# Swapping side chains on a minibinder for a peptidoglycan-recognition protein

The target is a peptidoglycan-recognition protein from Endopterygota, and the sequence shown may be only one of its domains.

Target sequence: MRAQLIKYLLFAIFIQLNSGHDDTLARGGEILRLVSRDEWIAQPPSKELEPMQLPATKVIIAHTATEGCDTQAMCTFRIRLIQTFHMESRNWDDIAYNFLVGGDGLVYEGRGWDKVGVHTNGFNRGSIGIAFVGTFTKIAPSTKQLRAAQMIIAEGVRLGKLSTDYKLYGHRQLIASESPGEELYKIIKLWPHWSNQIEES

Starting minibinder, 85 residues: MMSKREFKIFWRLYMIIDKVVKKANNDELDEKIVKALTKIVRSGGLSSKQIFEQLIKILRELKKYANEDDAEEVQEIIDELEDLL

A model of the two together, with the target as the first chain:
């Protein structure tokens, strides 16, 4: 069956169609850039999503366990594919995460601040799920991808969407998963809000 | 990055090719699609217009293997691509 090769070739053509386009958005975390659902051409949720009770008290860091992306065009296509997988294969109402961060240093709006995710069974309510696009079991994310995550978290605190004393967790601390990948996990353990004590919701 | 309109058209194209190829489950179709897509990828110097022209040809072939509803979607995508030319 050549179905997977056809998908690969179509993605390669997509990349060719986007080569040479100016990628002028700030990178490396200098300026927070949030790519809205409209900008990455998200499909609307299939049903109304559960509202988040704000402020959220937890941040949960995951990886998507996909190939990474290093331009806005690549990340847009990757995130659109992830949404389709979540909605069609997992029968979820939308992409699972509240936010995603790309290797391009941009932040992508998932469910956003105001809706409950479906990233971490038993912990979705009261948590903001942030997924790093890519797989970080053997290779750490770039500095700009890490800064993007730190910047959206800081913005959440500034806007009152996250409590000032929020706790930060790697996905694997809360469910049986390799997520966020060993190399990313090692990094987030050094972040000031990281906690090994799991608070009941 | 390509325009929102171009992205939406390409996304529909990506999804419909995958859908029709899976439903048809036909080695002859698969070989035709792979050959045509590989030619685009290997050609290296094609303009967007030239790529869209080749994608239209691929969609016309795909349409022959699609059921009535999918063939209608394929034709809508062809029409949208032709409007970009």
């Amino acid at each position: 069956m050549r179905a997977q090769l056809i998908k690969y070739l179509l993605f390669a053509i997509f990349i060719q169609l986007n080569s040479g386009h100016d990628d002028t958005l700030a990178r490396g975390g200098e300026i927070l850039r949030l790519v809205s659902r409209d900008e990455w051409i998200a499909q609307p949720p299939s049903k109304e999503l559960e509202p988040m009770q704000l402020p959220a008290t937890k941040v949960i860091i995951a990886h998507t366990a996909t190939e990474g992306c290093d331009t806005q065009a690549m990340c847009t296509f990757r995130i659109r594919l992830i949404q389709t997988f979540h909605m069609e294969s997992r029968n979820w109402d939308d992409i699972a995460y509240n936010f995603l961060v790309g290797g391009d240093g941009l932040v992508y709006e998932g469910r956003g601040w105001d809706k409950v995710g479906v990233h971490t069974n038993g912990f979705n309510r009261g948590s903001i799920g942030i997924a790093f696009v890519g797989t970080f079991t053997k290779i750490a994310p770039s500095t700009k991808q890490l800064r993007a995550a730190q910047m959206i978290i800081a913005e959440g605190v500034r806007l009152g969407k996250l409590s000032t004393d929020y706790k930060l967790y790697g996905h694997r601390q809360l469910i049986a998963s390799e997520s966020p990948g060993e190399e990313l996990y090692k990094i987030i353990k050094l972040w000031p809000h990281w906690s090994n004590q799991i608070e009941e919701s | 990055m390509m325009s929102k309109r171009e992205f939406k058209i390409f996304w529909r194209l990506y999804m419909i090719i995958d859908k029709v190829v899976k439903k048809a489950n036909n080695d002859e179709l698969d070989e035709k699609i792979v050959k045509a897509l590989t030619k685009i990828v290997r050609s290296g110097g094609l303009s967007s217009k030239q790529i869209f022209e080749q994608l239209i040809k691929i969609l016309r072939e795909l349409k022959k293997y699609a059921n009535e509803d999918d063939a209608e979607e394929v034709q809508e995508i062809i029409d949208e691509l032709e409007d970009l030319l």

Both the structures and the effects described here are computed, the effects by scoring the predicted binding interface; nothing is measured.

## Phenylalanine 7 to lysine, valine 41 to alanine

Problem: In the starting design, the first current lead, Phe7 on binder helix 1 touches the target's Phe14, Ile41, Thr76, Phe77 and Arg80. Val41 on helix 2 touches the target's Leu9, Ala12 and Ile13. What happens when both are swapped?

Solution: The pair is predicted to be harmful, and the lead stays. Lys7 keeps only Phe14 and Ile41, while Ala41 just grazes the target. Probably a charged chain replaces the greasy ring poorly here, especially near the target's positive Arg80.

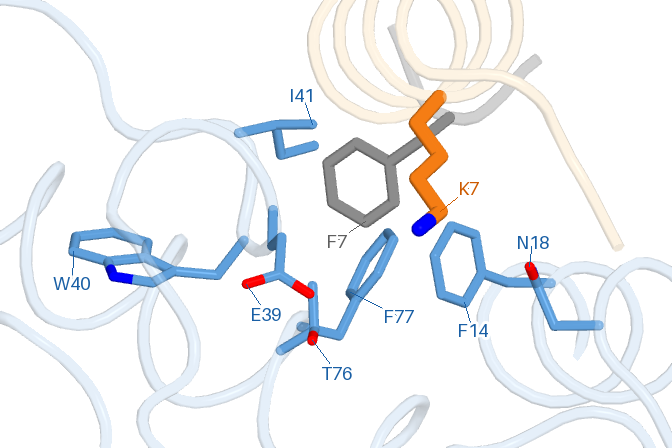
Phenylalanine 7 to lysine, with the old side chain in gray, the new one in orange and target residues, including Phe14, Ile41 and Phe77, in blue. In every panel, a dashed line is a polar contact in that particular model; some don't hold up in repeat predictions, and the text doesn't count them.

## Isoleucine 33 to phenylalanine, leucine 37 to phenylalanine

Problem: Both residues sit on helix 2. Ile33 touches the target's Ile6, and Leu37 reaches Ile6, Leu9, Leu10 and Ile13. Is there room for two aromatic rings?

Solution: The variant is predicted to be neutral, so the current lead is kept. Phe37 holds all four of the old contacts, though Phe33 only brushes Ile6. One greasy side chain seems able to stand in for another here.

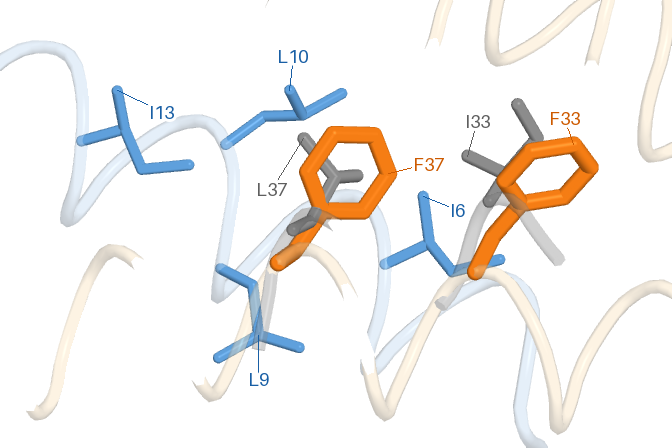
Leucine 37 and isoleucine 33 to phenylalanine, beside the target's Ile6, Leu9, Leu10 and Ile13.

## Phenylalanine 10 to methionine, isoleucine 33 to leucine

Problem: Phe10 on helix 1 lies against the target's Leu10, Ile13, Phe14, Leu17 and Phe77. Ile33 again touches Ile6. Can methionine, greasy but not aromatic, serve at position 10?

Solution: This variant is predicted to be strongly deleterious and is dropped. Met10 holds on to Leu17 alone, whereas Leu33 still meets Ile6. The likelier culprit is the lost ring, though the swaps were not separated.

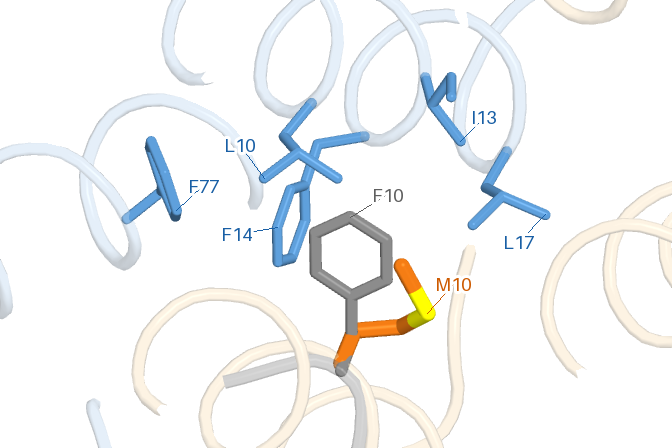
Phenylalanine 10 to methionine, near the target's Leu10, Ile13, Phe14, Leu17 and Phe77.

## Phenylalanine 10 to arginine, glutamate 31 to valine

Problem: The lead still has Phe10 in its greasy pocket. On helix 2, Glu31 forms a salt bridge with the target's Arg2. One swap introduces a charge, and the other removes one. How do they fare together?

Solution: A large predicted loss; the lead is unchanged. Neither new side chain is placed reliably by the model, so contacts cannot be compared. Charge among greasy residues and a missing partner for Arg2 would both be expected to hurt.

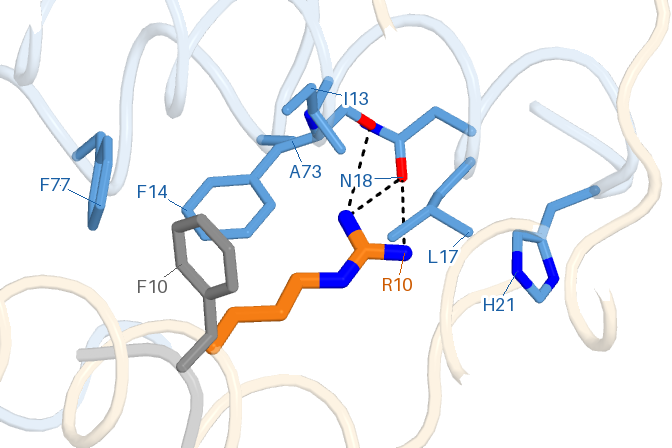
Phenylalanine 10 to arginine, with the target's Ile13, Phe14, Leu17 and Phe77 among the residues drawn.

## Phenylalanine 7 to glycine, threonine 38 to phenylalanine

Problem: Glycine strips Phe7 of its side chain, and with it the means to touch Phe14, Ile41, Thr76, Phe77 and Arg80. Thr38, on helix 2, only grazes the target's Leu9 before a ring replaces it. Does the second swap make up for the first?

Solution: It does not: the pair is predicted to be severely harmful, and the lead remains. Phe38 gains a firm contact with Leu9, but Gly7 barely meets Ile41. Nearby, the binder's Lys4, Phe10 and Asp18 each lose a contact too. An emptied position 7 is a plausible cause.

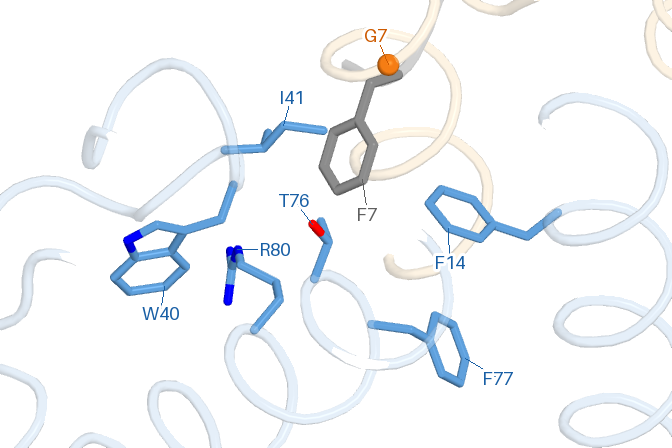
Phenylalanine 7 to glycine, facing target residues that include Phe14, Ile41, Phe77 and Arg80.

## Lysine 4 to glutamine, phenylalanine 10 to tyrosine

Problem: Lys4 on helix 1 makes a salt bridge with the target's Asp38 and touches Ile41. Glutamine is neutral but still polar. Tyrosine keeps the ring of Phe10 and adds a hydroxyl. Are these gentle changes?

Solution: Not gentle enough, as the variant is predicted to be deleterious and the lead stands. The side chains of Gln4 and Tyr10 hydrogen-bond to the backbone of Asp38 and Leu10, respectively. Tyr10 loses Phe77, however, and the charge pairing is gone, which may outweigh the new bonds.

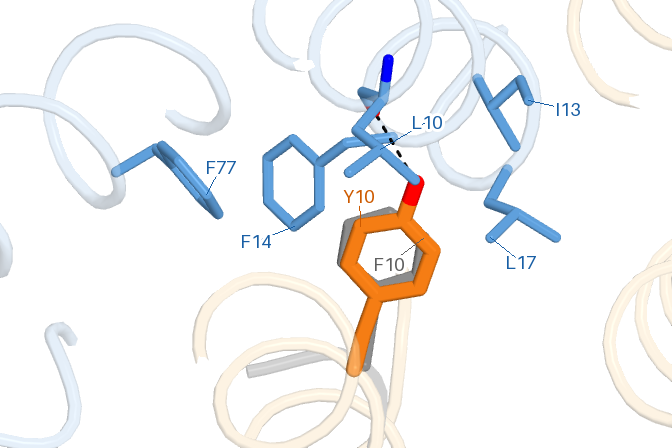
Phenylalanine 10 to tyrosine, among the target's Leu10, Ile13, Phe14, Leu17 and Phe77.

## Valine 21 to leucine, phenylalanine 52 to leucine

Problem: Val21, on helix 1, touches the target's Ile6. Phe52, on helix 3, touches Leu17. Both become leucine, so the surface stays greasy. Is that enough?

Solution: The computed answer is a large loss, and the lead is retained. Neither leucine is confidently positioned, so the contacts do not explain the result.

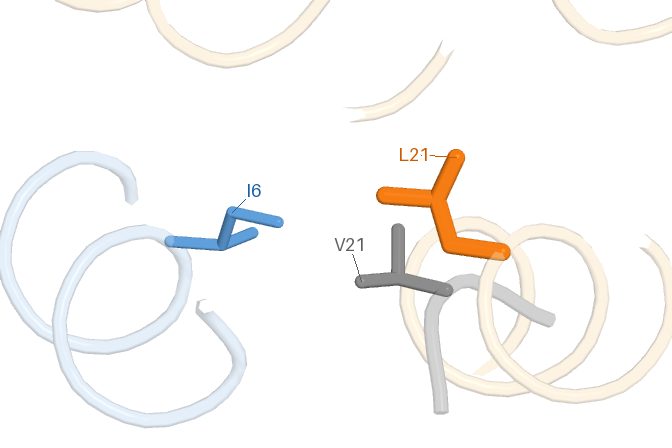
Valine 21 to leucine, beside the target's Ile6.

## Methionine 15 to tyrosine, threonine 38 to tyrosine

Problem: Met15 on helix 1 skims the target's Thr84 and Glu88, and Thr38 on helix 2 skims Leu9. Tyrosine is larger than either. Do bigger side chains at these margins add anything?

Solution: They add contacts, with Tyr15 on Thr84 and Tyr38 on Leu9, yet the variant is predicted to be highly deleterious. The lead goes on as before. Phe7 loses Arg80 and Trp11 loses Thr84, so the added bulk may disturb its neighbors.

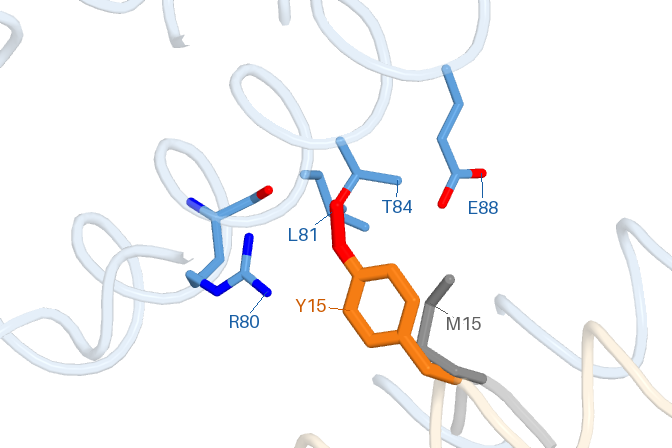
Methionine 15 to tyrosine, near the target's Arg80, Leu81, Thr84 and Glu88.

## Lysine 4 to arginine, isoleucine 40 to arginine

Problem: Lys4 pairs with the target's Asp38 and touches Ile41. Arginine preserves its positive charge. Ile40, on helix 2, touches Ile13, and there arginine brings a charge where none was. What follows?

Solution: A predicted loss, leaving the lead in place. Arg4 hydrogen-bonds to the backbone of Asp38, but the salt bridge is no longer seen. Arg40 keeps Ile13 and adds a hydrogen bond to Gln16, while Leu37 loses Ile13. Placing a charge beside greasy Ile13 may be costly.

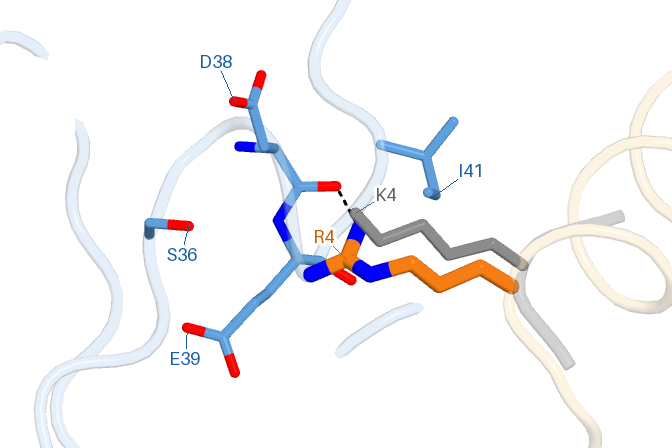
Lysine 4 to arginine, by the target's Ser36, Asp38, Glu39 and Ile41.

## Methionine 2 to glutamine, isoleucine 51 to methionine

Problem: Met2, in the leading loop, touches the target's Phe14, Leu17 and Asn18, and its backbone hydrogen-bonds to Asn18. Ile51 on helix 3 touches Leu17. Can the loop take a polar side chain?

Solution: The variant is predicted to be harmful and is not adopted. Gln2 merely brushes His21, though Met51 adds Gln16 and the binder's Met1 moves onto Phe14 and Leu17. Polar glutamine probably suits the greasy Phe14 and Leu17 less well.

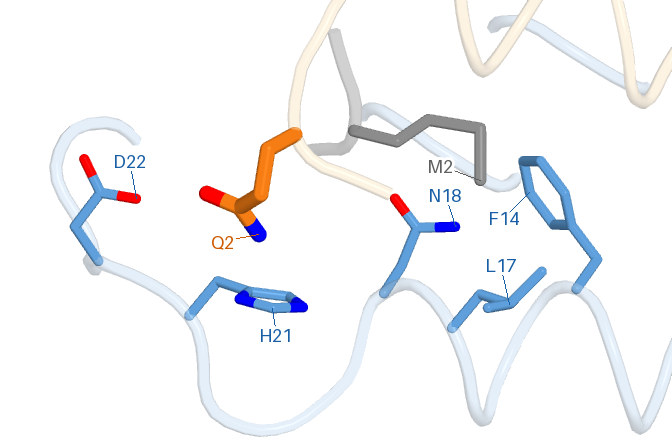
Methionine 2 to glutamine, with target residues including Phe14, Leu17, Asn18 and His21.

## Isoleucine 17 to valine, phenylalanine 52 to asparagine

Problem: Ile17 on helix 1 touches the target's Leu10, and Phe52 on helix 3 touches Leu17. One swap trims a greasy side chain slightly; the other trades a ring for a small polar group. Which way does the pair tip?

Solution: It is predicted to be beneficial and becomes the current lead. Val17 still touches Leu10, Asn52 only grazes Leu17, and the backbone of Val41 gains a hydrogen bond to Gln16. Perhaps position 52 lies far enough out to tolerate polarity, but neither swap was tried alone.

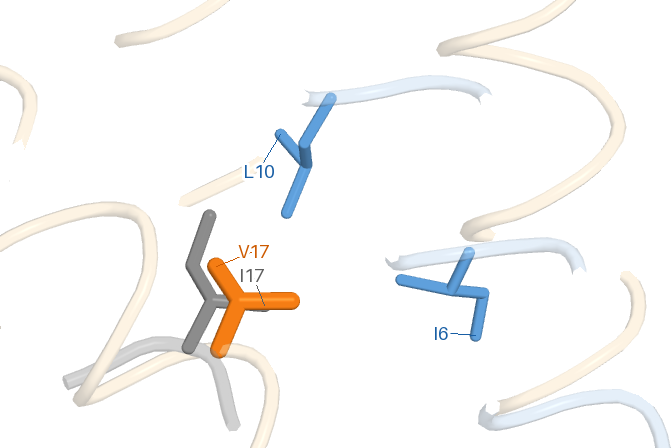
Isoleucine 17 to valine, near the target's Ile6 and Leu10.

## Phenylalanine 10 to tyrosine, valine 34 to isoleucine

Problem: In the new lead, Phe10 still touches Leu10, Ile13, Phe14, Leu17 and Phe77. Val34, on helix 2, meets the target's Arg2, Leu5 and Ile6. Tyrosine returns at position 10, now with a slightly larger greasy partner. Does the company matter?

Solution: The result is a large predicted loss, so the lead holds. Ile34 matches every contact of Val34, but Tyr10 keeps only Phe14 and Leu17. A new salt bridge from Asp27 to Arg2 does not rescue the variant. The added hydroxyl seems a poor fit in greasy surroundings.

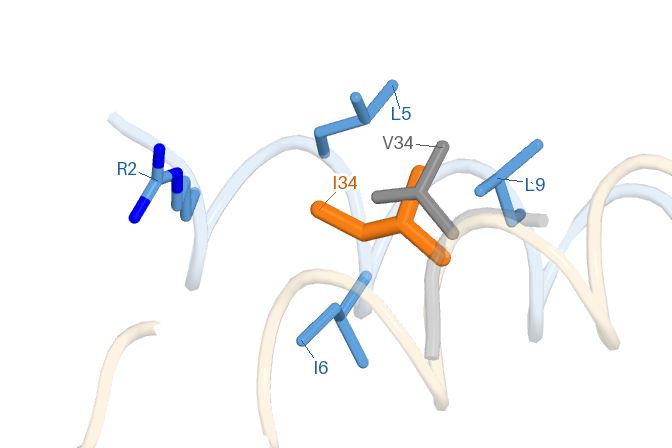
Valine 34 to isoleucine, beside the target's Arg2, Leu5, Ile6 and Leu9.

## Leucine 37 to valine, isoleucine 51 to histidine

Problem: Leu37 spans the target's Ile6, Leu9, Leu10 and Ile13, and Ile51 touches Leu17. Valine is shorter than leucine, and histidine more polar than isoleucine. Do the contacts survive?

Solution: Only in part, and the variant is predicted to be deleterious; the lead stays put. Val37 retains Leu9 and Ile13 but not Ile6 or Leu10. His51 keeps Leu17 and hydrogen-bonds to Gln16. The shorter reach of valine is one likely reason.

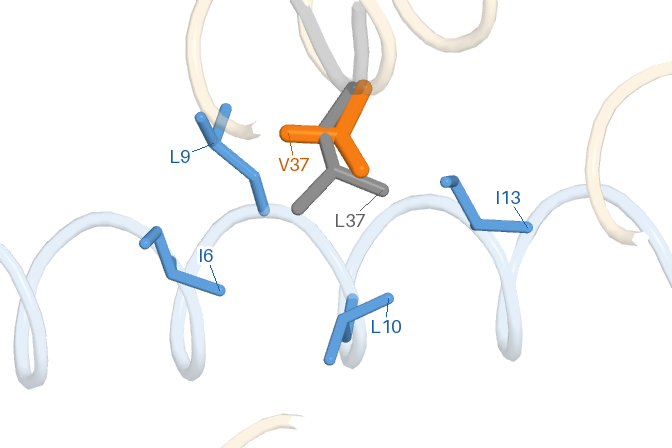
Leucine 37 to valine, facing the target's Ile6, Leu9, Leu10 and Ile13.

## Phenylalanine 7 to methionine, isoleucine 33 to tryptophan

Problem: Phe7 has its five contacts, from Phe14 to Arg80, and Ile33 has Ile6. Methionine is greasy and flexible, tryptophan large and aromatic. Is position 7 about greasiness alone?

Solution: The pair is predicted to be harmful, and the lead is not replaced. Met7 touches just Phe14 and Ile41, as lysine did, while Trp33 still meets Ile6. Losing the broad aromatic face of Phe7 is a reasonable explanation.

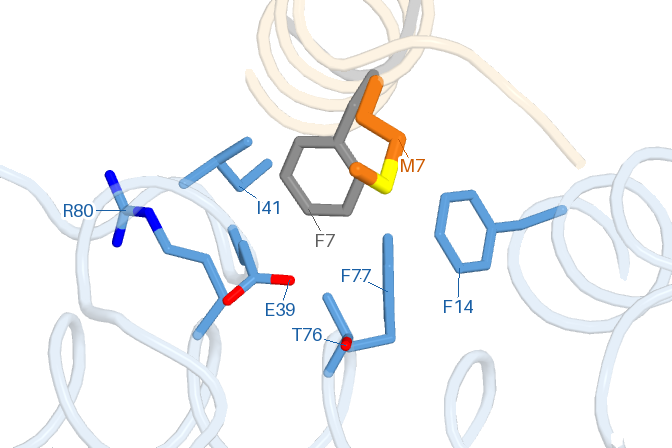
Phenylalanine 7 to methionine, with the target's Phe14, Ile41, Thr76, Phe77 and Arg80 among those drawn.

## Tryptophan 11 to phenylalanine, glutamate 31 to aspartate

Problem: Trp11 on helix 1 touches the target's Phe77, Arg80, Leu81 and Thr84. Glu31 on helix 2 pairs with Arg2. Each swap keeps the chemical character but shrinks the side chain. Is size being wasted or used?

Solution: This is a large predicted gain, and the variant becomes the current lead. Phe11 gives up only Thr84, and Asp31 keeps its salt bridge. Smaller side chains evidently can preserve the main contacts, but those contacts do not explain so large a gain, nor which swap earns it.

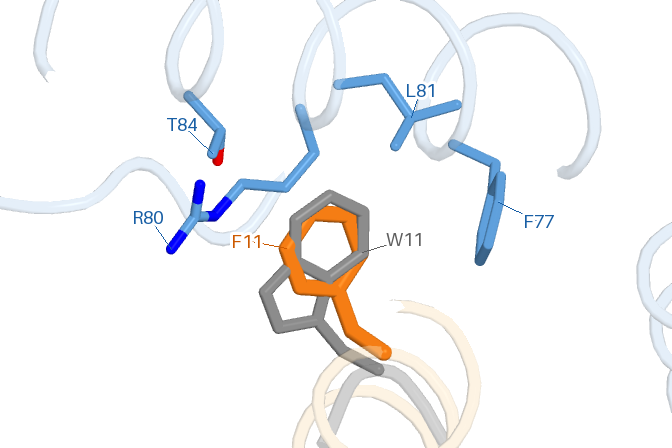
Tryptophan 11 to phenylalanine, against the target's Phe77, Arg80, Leu81 and Thr84.

## Lysine 4 to glutamine, tyrosine 14 to histidine

Problem: Lys4 pairs with Asp38 and touches Ile41. Tyr14, also on helix 1, touches the target's Lys7, Leu10, Phe77 and Leu81. Can a smaller, more polar ring cover the same ground?

Solution: Apparently not: the variant is predicted to be strongly harmful, and the lead persists. His14 keeps Lys7 and Phe77 but loses both leucines. Gln4 again hydrogen-bonds to the backbone of Asp38 without the charge pairing. Either loss could contribute.

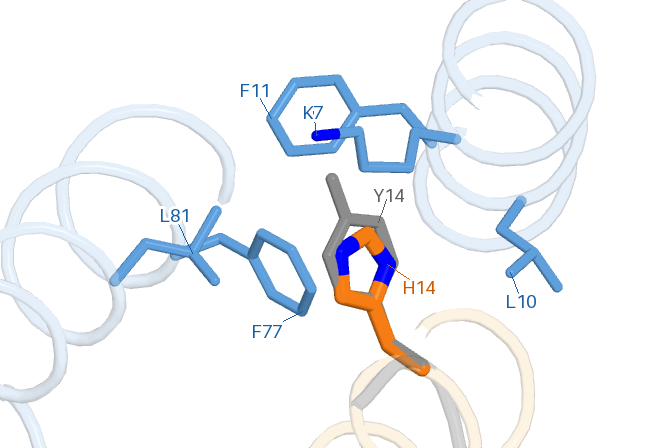
Tyrosine 14 to histidine, near target residues Lys7, Leu10, Phe77 and Leu81.

## Phenylalanine 7 to leucine, aspartate 31 to glutamate

Problem: Leucine is the next greasy candidate for Phe7. At position 31, the lead's Asp31, paired with Arg2, reverts to the original glutamate. What does this combination do?

Solution: It brings a large predicted loss, and the lead is kept. Leu7 touches only Phe14 and Ile41, and Glu31 barely reaches Arg2. New contacts from the binder's Met1 to His21 and Gln72 do not compensate. Both the missing ring and the weakened charge pairing are plausible causes.

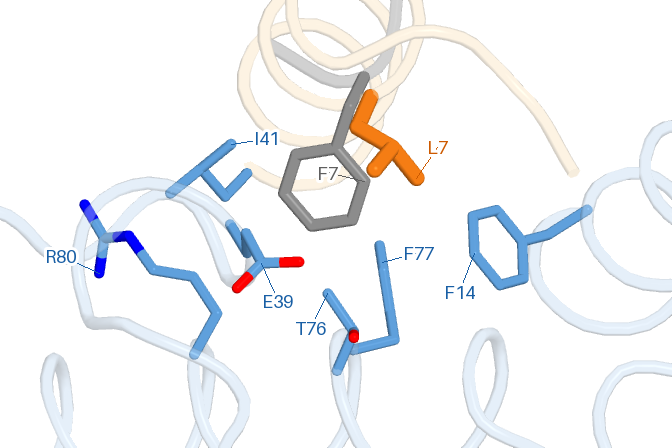
Phenylalanine 7 to leucine, with the target's Phe14, Ile41, Thr76, Phe77 and Arg80 among those shown.

## Phenylalanine 7 to methionine, phenylalanine 11 to valine

Problem: Two rings on helix 1 go at once. Phe7 has its usual five contacts, and Phe11 touches Phe77, Arg80 and Leu81. Can greasy but non-aromatic side chains replace both?

Solution: The variant is predicted to be deleterious, so the lead survives. Met7 keeps Phe14, Ile41 and Arg80; Val11 touches Arg80, Leu81 and Thr84. Neither now reaches Phe77, which suggests that this aromatic residue is best met by another ring.

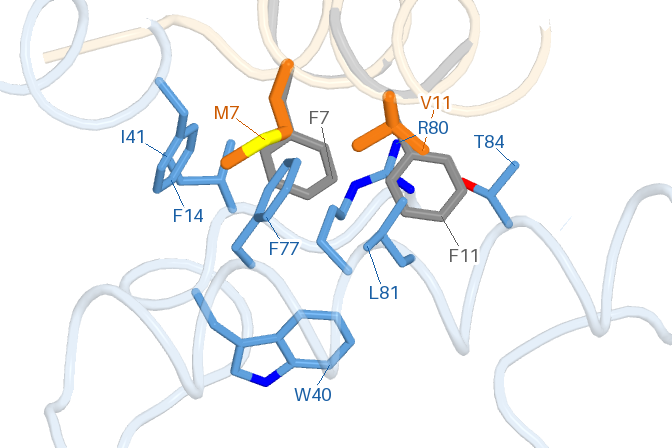
Phenylalanine 7 to methionine and phenylalanine 11 to valine, the old binder laid onto the new pose, near the target's Phe14, Ile41, Phe77 and Arg80.

## What this target wants from a binder

The best design overall is the lead set by tryptophan 11 to phenylalanine with glutamate 31 to aspartate, which also carries valine 17 and asparagine 52. It is predicted to be far better than the start.

Final design: MMSKREFKIFFRLYMIVDKVVKKANNDELDDKIVKALTKIVRSGGLSSKQINEQLIKILRELKKYANEDDAEEVQEIIDELEDLL

The predictions favor a greasy, aromatic face on helix 1. Phe7 and Phe10 are its core: every replacement tried at either position came with a predicted loss, though always alongside another swap. Phe11 and Tyr14 extend this face over the target's Phe77 and Leu81. On helix 2, position 37 wants a greasy side chain long enough to span Ile6 to Ile13; leucine serves, and phenylalanine looks tolerable.

Charge belongs at the edges. Lys4 facing Asp38 and Asp31 facing Arg2 are the pairings to keep, though no swap at either position was isolated. Met2 suits its greasy loop contacts better than glutamine appears to.

What to avoid, on these predictions, is charge or added polarity among the target's Leu10, Ile13, Phe14 and Phe77, an empty position 7, and extra bulk at positions 15 and 38. More contacts do not guarantee a better predicted result, and smaller side chains can be compatible with a gain.

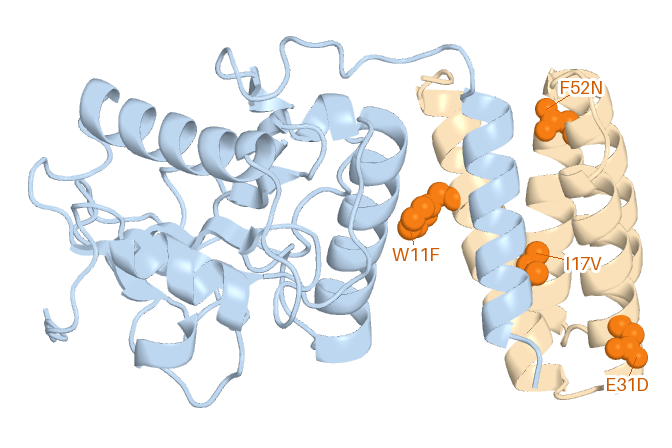
The whole final complex, with the target in pale blue, the binder in pale orange and the side chains that differ from the start as orange spheres.